# Nanobody variants against a DUF424 protein

This site on a DUF424 domain-containing protein from Methanosarcinaceae posed a problem of mixed chemistry. Its strands, loops and a short stretch of helix set aromatic and aliphatic side chains among polar ones and exposed backbone. A binder had to cover the greasy patches while compensating any polar group that it cut off from water.

The target sequence: MYLKIYKNGGHVLVAACDKEVLGKALKHGNSVVEINEAFYGEELASEEELQKALEEATTANLFGEKTIKCAIKCGLIDPDSVIVIDCVPHAQAFRV

The starting nanobody (VHH): EVQLVESGGGLVQPGGSLRLSCAASGFDFDRSYISWVRQAPGKGLEWVATIFVYMGFTDYVDSVKGRFTISRDNAKKSLYLQMNSLRAEDTAVYYCAKSLGFLIVSLSRGQGTLVTVSS

Structure prediction before any mutation:
């Protein structure tokens, strides 16, 4: 999985996606959604590394089945909040 | 209903400045990624800048870095684009759009606001 961590003003954003979806251009209505390498991933990470990052996250932005399953197991993502864009699942989370 | 209404466009000379505004409603502004995109005459949409409102993080296409600054007013649910050192190639209709990240999502963009940079 690809993983990038952003910190600002006491917030921690985890942007992550499955390896196979990085750089894909997904159709979403009349627009194209790009899973942008600059936003989601500079480094490959293990499932364990993603889990540790999600534990510190105040918010997350996730693409891909493996990445989202990991976040659901951690209790960060409600399965009902997952949407599908051009056959790729997407979810965002905000910690209270 | 998601609504985004752009304003502040006009005619300016090269090297001039403009500030665009975007009034947003019908969605959770505070947890949103909102982008400025533009369309030059006869061309496709080009991504210009995105802000993740929740944490104030911003990014820009390389061609506008150092010249354009995106900002917001959470109380007014409004987004701004300060455009400095304008060039002829910046001539376009500018739109704000709700995004899923630093990506374009075609949910309810407004009518756009025309920026013309000409002598």

All structures and effects on binding described here were computed by a predictive model, and none was measured at the bench. Numbering runs sequentially along each chain and follows no antibody scheme. Every substitution was in the nanobody, and each step was compared with the parent sequence, meaning the best design up to that point.

## The three CDR loops across the site

Step 1 combined Y33→F in CDR1 with I104→T in CDR3. Y33 had packed against target F39 and hydrogen-bonded to target N61, while I104 only grazed target V33. Computed binding went down, and the model could not place the variant with confidence. Phenylalanine keeps the ring but lacks the hydroxyl, so loss of the hydrogen bond was a plausible cause, though the threonine may have contributed.

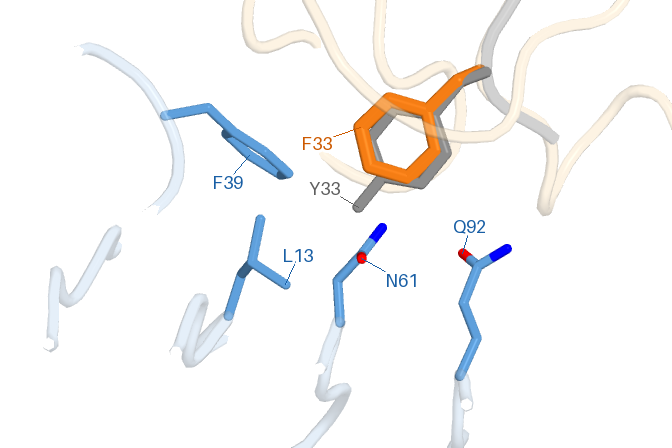
Y33→F, with the old side chain in gray, the new one in orange and target L13, F39, N61 and Q92 in blue. Only one of the repeated predictions is pictured each time, with dashes for its possible hydrogen bonds; the text goes by what most predictions agree on, which may be fewer bonds.

Step 2 introduced F57→E in CDR2 and I104→E. F57 had rested on target Y6, and I104 lay at the edge of target V33. The variant was far less likely to bind, by the model, and had no reliable pose. Carboxylates are costly to strip of water, which may have counted against either position.

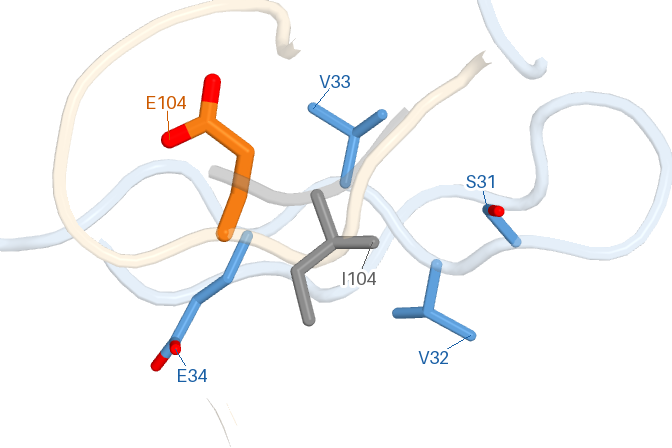
I104→E, laid onto the parent's pose beside target S31, V32, V33 and E34.

Step 3 changed CDR2 through Y54→N, M55→H and F57→Y. Y54 had touched target H11, T59 and F94, and F57 target Y6. M55 had lain across target Y6, K7, N8, H11 and L13, with a backbone hydrogen bond to N8. Computed binding fell, and no dependable complex emerged. Each replacement was more polar, so poorer hydrophobic packing seemed likely, but no single one could be blamed.

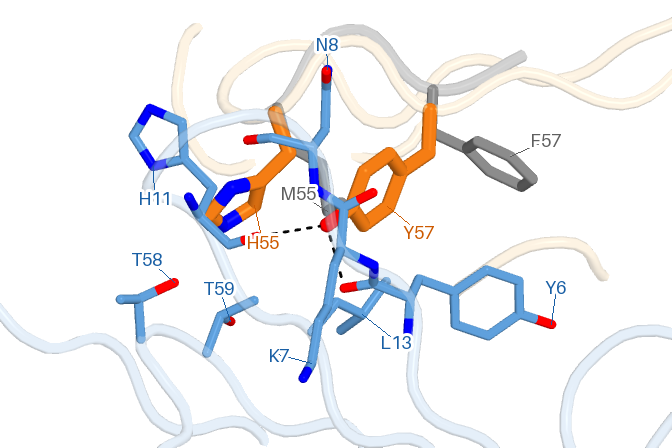
M55→H and F57→Y near target Y6, K7, N8, H11 and L13.

Step 4 made L103→D alone, at a CDR3 leucine that had leaned on target N36. Computed binding stayed about level, and the starting design remained the parent sequence. The aspartate only brushed target E34 and I35, suggesting that the leucine's packing had been worth little.

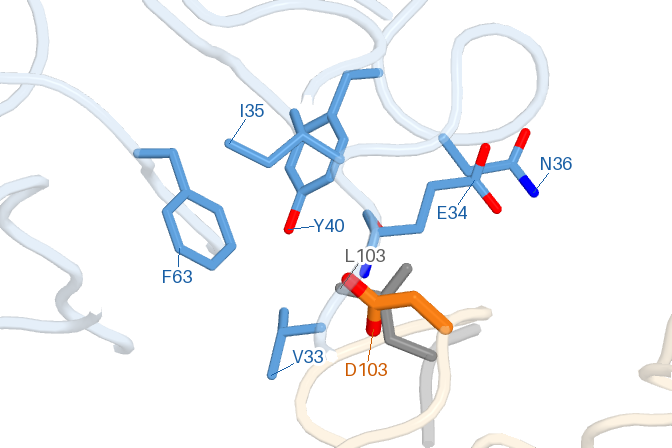
L103→D with target E34, I35 and N36.

Step 5 paired Y33→N with I104→M, replacing the tyrosine that met target F39 and N61 and the isoleucine near target V33. Computed binding dropped steeply, leaving the pose uncertain. Asparagine can form hydrogen bonds, but it probably lacked the reach and flat surface of tyrosine. The methionine's share was not separable.

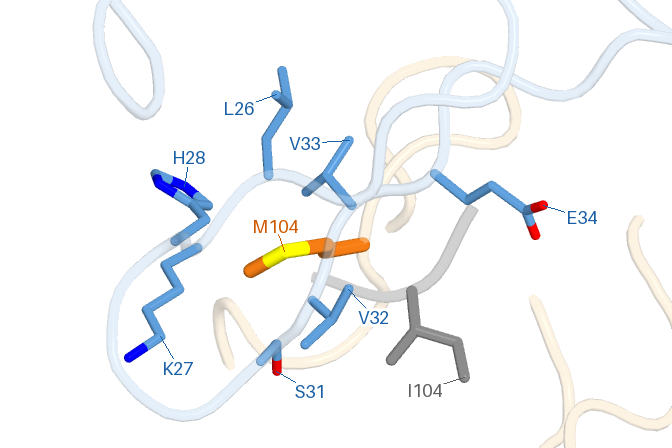
I104→M, superimposed on the parent's pose near target H28, S31, V32 and V33.

## CDR2 near target Y6 and CDR3 near the helix

Step 6 brought in G56→N and F57→W. The glycine had scarcely reached target N8, and the phenylalanine had packed against target Y6. This variant was more likely to bind, by the model, and became the parent sequence. N56 remained marginal, whereas W57 covered both target Y6 and N8. The broader ring may have helped, or replacing glycine may have steadied the loop.

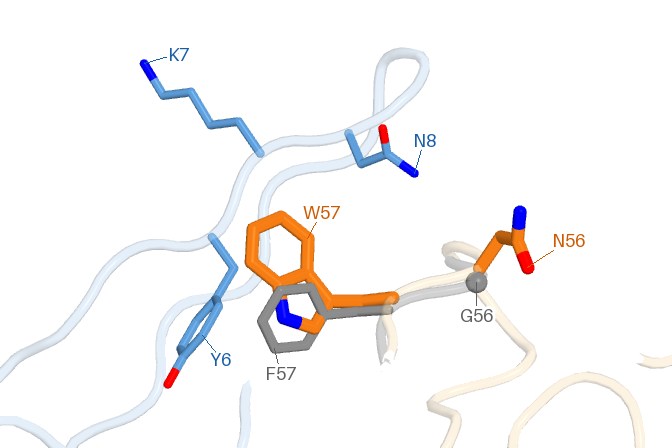
G56→N and F57→W beside target Y6, K7 and N8.

Step 7 made W57→L and G101→N. The tryptophan had spanned target Y6 and N8, while G101 in CDR3 made only glancing contact with target F39 and N61. Computed binding went up, and both substitutions were carried forward. N101 packed against target F39 and hydrogen-bonded to target Y40. L57 kept only target Y6, and binder Y54 lost a hydrogen bond to the backbone of target R95. The new hold on the helix plausibly outweighed those losses.

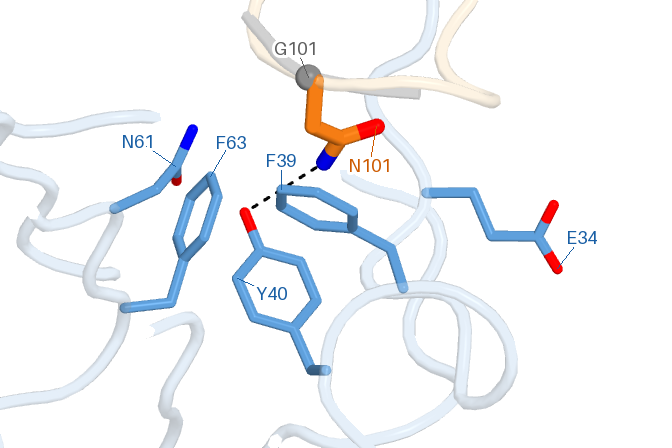
G101→N among target E34, F39, Y40, N61 and F63.

## Around target L13, F39 and F94

In step 8, R31→L and Y33→V altered CDR1, where R31 had lain against target F94 and Y33 had engaged target F39 and N61. By the model, binding became far less likely, with no trustworthy placement. Valine offers neither a ring nor a hydroxyl, which fitted the earlier results at position 33, although the arginine was lost too.

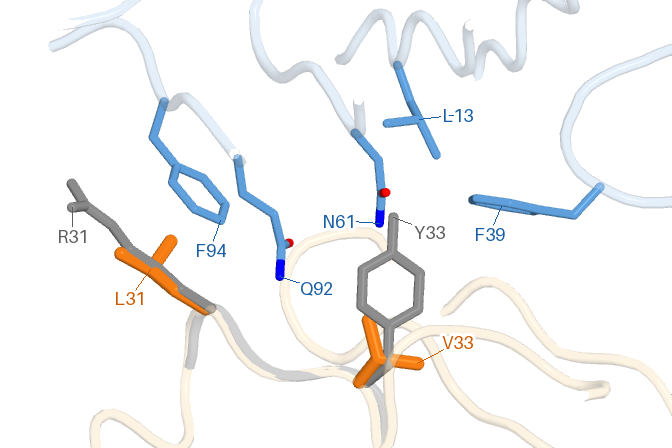
R31→L and Y33→V, laid onto the parent's pose with target F39, N61, Q92 and F94.

Step 9 joined M55→L to L107→E. M55 had nestled among target Y6, K7, N8, H11 and L13, and L107 in CDR3 had touched target H28. Computed binding went down sharply, and the model settled on no clear arrangement. Branched leucine may have fitted poorly where flexible methionine had lain, or glutamate may have spoiled a nonpolar contact.

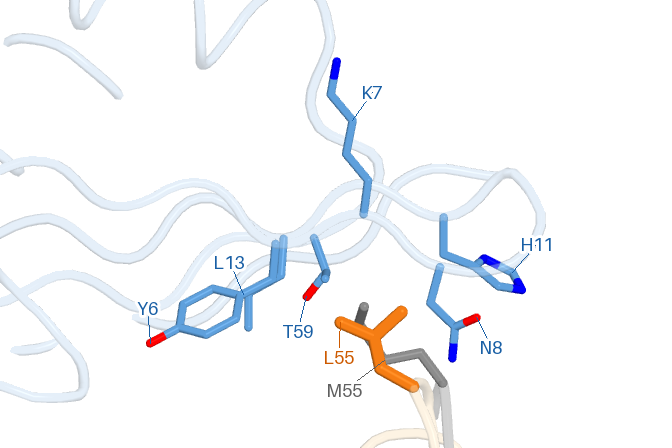
M55→L amid target Y6, K7, N8, H11, L13 and T59.

Step 10 combined F52→L, Y54→K and I104→Q. On the target, F52 had contacted L13, T59 and F94, Y54 had contacted H11, T59 and F94, and I104 by now lay against V33 and E34. Computed binding rose, making this the parent sequence.

L52 retained target F94, and K54 target H11 and F94. Q104 packed against target V32 and V33 and hydrogen-bonded to the V32 backbone. Binder L100 gained contact with target H28 and a backbone hydrogen bond to target Q92, while binder M55 traded target Y6, K7 and N8 packing for T59. Better CDR3 anchoring may have paid for the thinner CDR2 packing, but no substitution was tested alone.

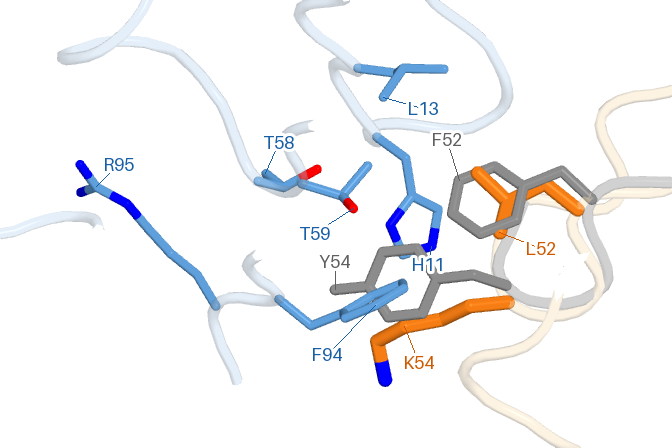
F52→L and Y54→K facing target H11, L13, T59 and F94.

Step 11 introduced R31→Y and L107→Y. R31 had packed against target F94, and L107 now only skimmed target S31. The variant was much less likely to bind, by the model. The tyrosines kept those same contacts, but backbone hydrogen bonds vanished between binder L100, F102 and S106 and target Q92, N36 and V32, respectively. One or both rings may have nudged CDR3 out of register.

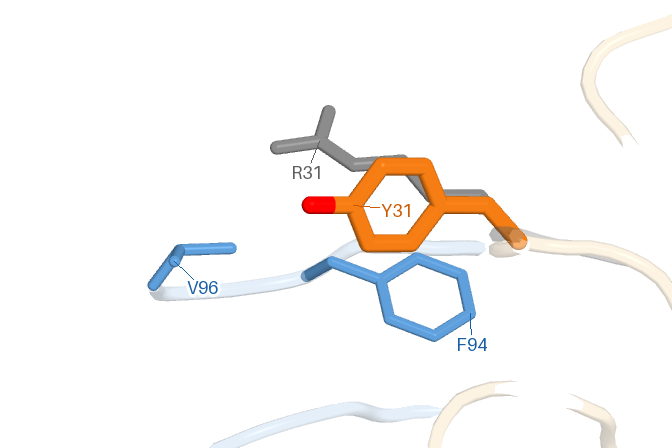
R31→Y next to target F94 and V96.

Step 12 made M55→F and F102→L. M55 had touched target H11, V12, L13 and T59, and F102 target F39, with backbone hydrogen bonds to target N8 and N36, respectively. Computed binding fell a long way. Both bonds disappeared, as F55 settled on target H11, T59 and F94 and L102 on target Y6 and F39. Despite some new contacts elsewhere, binder Y33, K54 and L57 came away from target F39, H11 and Y6. The interface appeared to have shifted, suggesting that shape mattered as well as hydrophobicity.

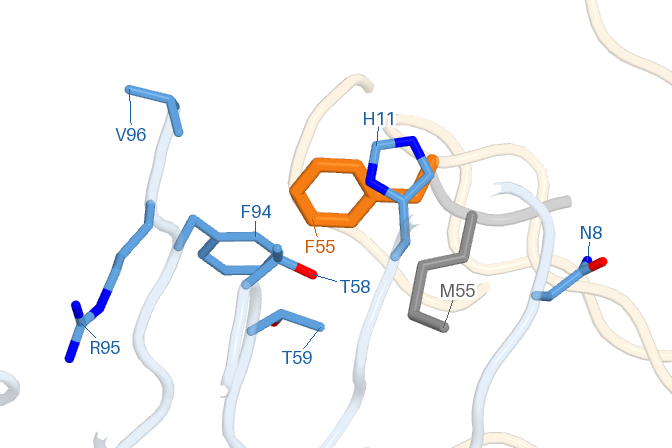
M55→F with target N8, H11, T59 and F94.

Step 13 was the single substitution L52→E, at a leucine lying against target F94. The model rated binding far less likely and gave no credible pose. Since phenylalanine and leucine had both served here, the likely cause was a charge forced into a nonpolar patch.

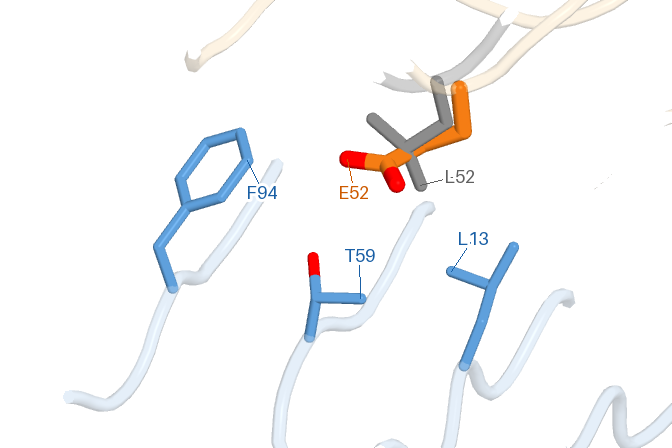
L52→E near target L13, T59 and F94.

## The helix at target A38 and F39

Step 14 made L103→R, where the leucine had contacted target N36 and A38. Computed binding went up, and arginine entered the parent sequence. R103 touched only target A38, while binder M55 regained target Y6. These contacts did not readily explain the gain, though the tolerance of both aspartate and arginine suggested a position open to solvent.

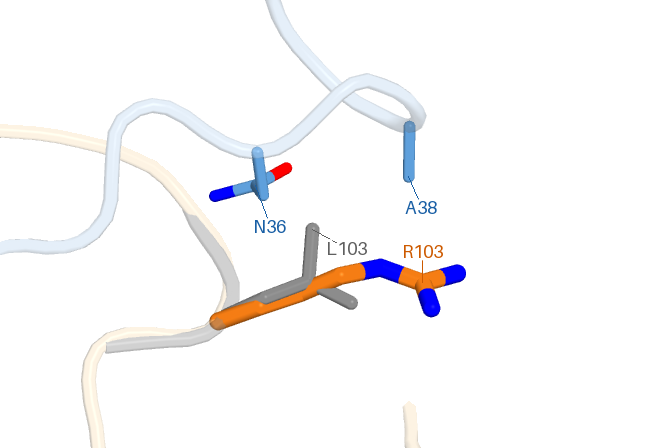
L103→R beside target N36 and A38.

Step 15 tested Y33→L alone. The tyrosine had packed against target F39, N61 and Q92 and hydrogen-bonded to N61. Computed binding went down heavily, and the complex could not be modelled with confidence. Here the loss belonged to position 33 itself. Hydrophobic bulk was apparently no substitute for a ring carrying a hydroxyl.

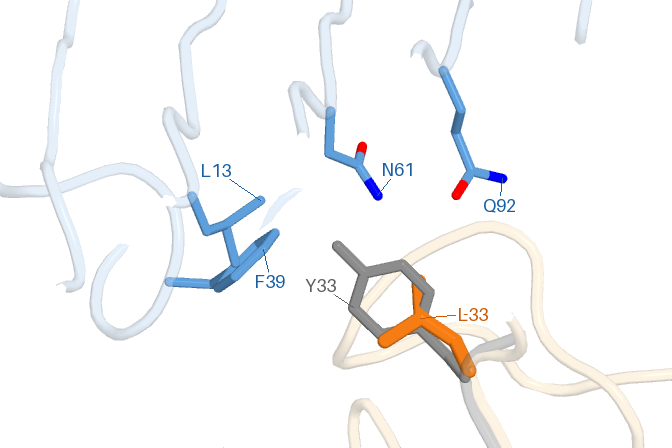
Y33→L among target L13, F39, N61 and Q92.

Step 16 paired N56→D with F102→H. N56 had lightly touched target N8, while F102 had rested on target F39 and made a backbone hydrogen bond to target N36. The pair was far less likely to bind, by the model. D56 gained a backbone hydrogen bond to target N8 and H102 still met F39, but the N36 bond was gone, and binder S106 lost its packing and hydrogen bonds with target V32. The more polar ring may have unsettled CDR3, although the new charge could not be excluded.

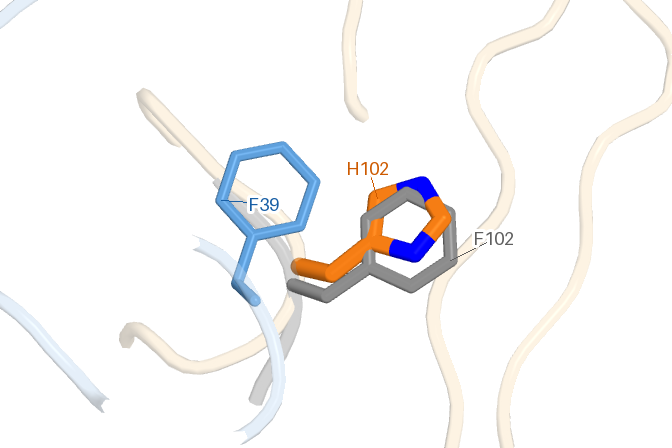
F102→H against target F39.

## CDR2 and CDR1 along target T58 to N61

Step 17 combined K54→Y, restoring the starting residue, with N56→L. The lysine had lain on target H11 and F94, and the asparagine just reached target N8. Computed binding rose, and both were kept. Y54 packed against target H11, T58, T59 and F94 and hydrogen-bonded to the backbones of target T58 and R95. L56 made a backbone hydrogen bond to target N8, against which binder M55 packed again. Tyrosine's ring and hydroxyl seemed well matched to this patch, so step 10 may have gained despite its lysine, though L56 could share the credit here.

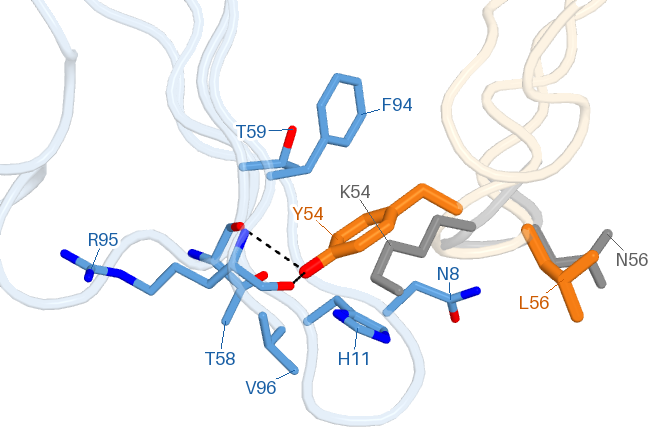
K54→Y and N56→L with target N8, H11, T58, T59, F94 and R95.

Step 18 made Y33→N and R103→N. Y33 had contacted target F39 and Q92 and hydrogen-bonded to target N61, and R103 had leaned on target A38. Computed binding dropped greatly, with no convincing pose. Losing the tyrosine was the likelier cause, since position 103 had accepted very different side chains.

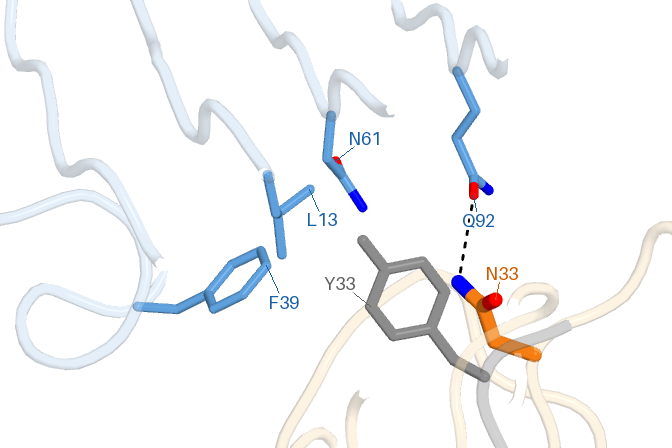
Y33→N beside target L13, F39, N61 and Q92.

## The whole interface

The best design of the series came from step 17 and was far more likely to bind than the start, by the model. It carried F52→L, G56→L, F57→L, G101→N, L103→R and I104→Q, and its interface was predicted with confidence.

Its sequence: EVQLVESGGGLVQPGGSLRLSCAASGFDFDRSYISWVRQAPGKGLEWVATILVYMLLTDYVDSVKGRFTISRDNAKKSLYLQMNSLRAEDTAVYYCAKSLNFRQVSLSRGQGTLVTVSS

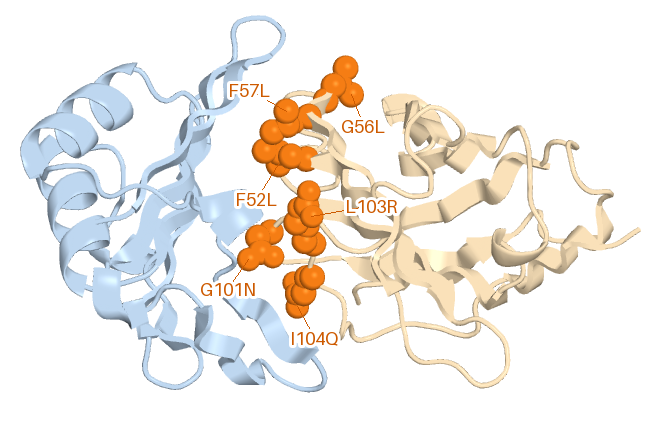
The final complex, with the target in pale blue, the binder in pale orange and side chains that differ from the start as orange spheres.

The predictions most consistently favored tyrosine at binder position 33, packed against target F39 and Q92 and hydrogen-bonded to N61. In CDR2 they favored a nonpolar residue at 52, tyrosine at 54 against target H11 and F94, and flexible methionine at 55 beside target N8 and L13. Leucine was acceptable at 56 and 57.

In CDR3 they favored amide side chains at 101 and 104, hydrogen-bonding to target Y40 and the V32 backbone, with phenylalanine at 102 against target F39 and arginine at the tolerant position 103. The backbone hydrogen bonds of binder L100, F102 and S106 appeared worth preserving.

The clearest things to avoid, by the model, were replacing binder Y33 and placing an acid at 52. Variants with glutamate at 57, 104 or 107, or without R31, M55 or F102, also fared poorly, but those cautions rested on combined substitutions.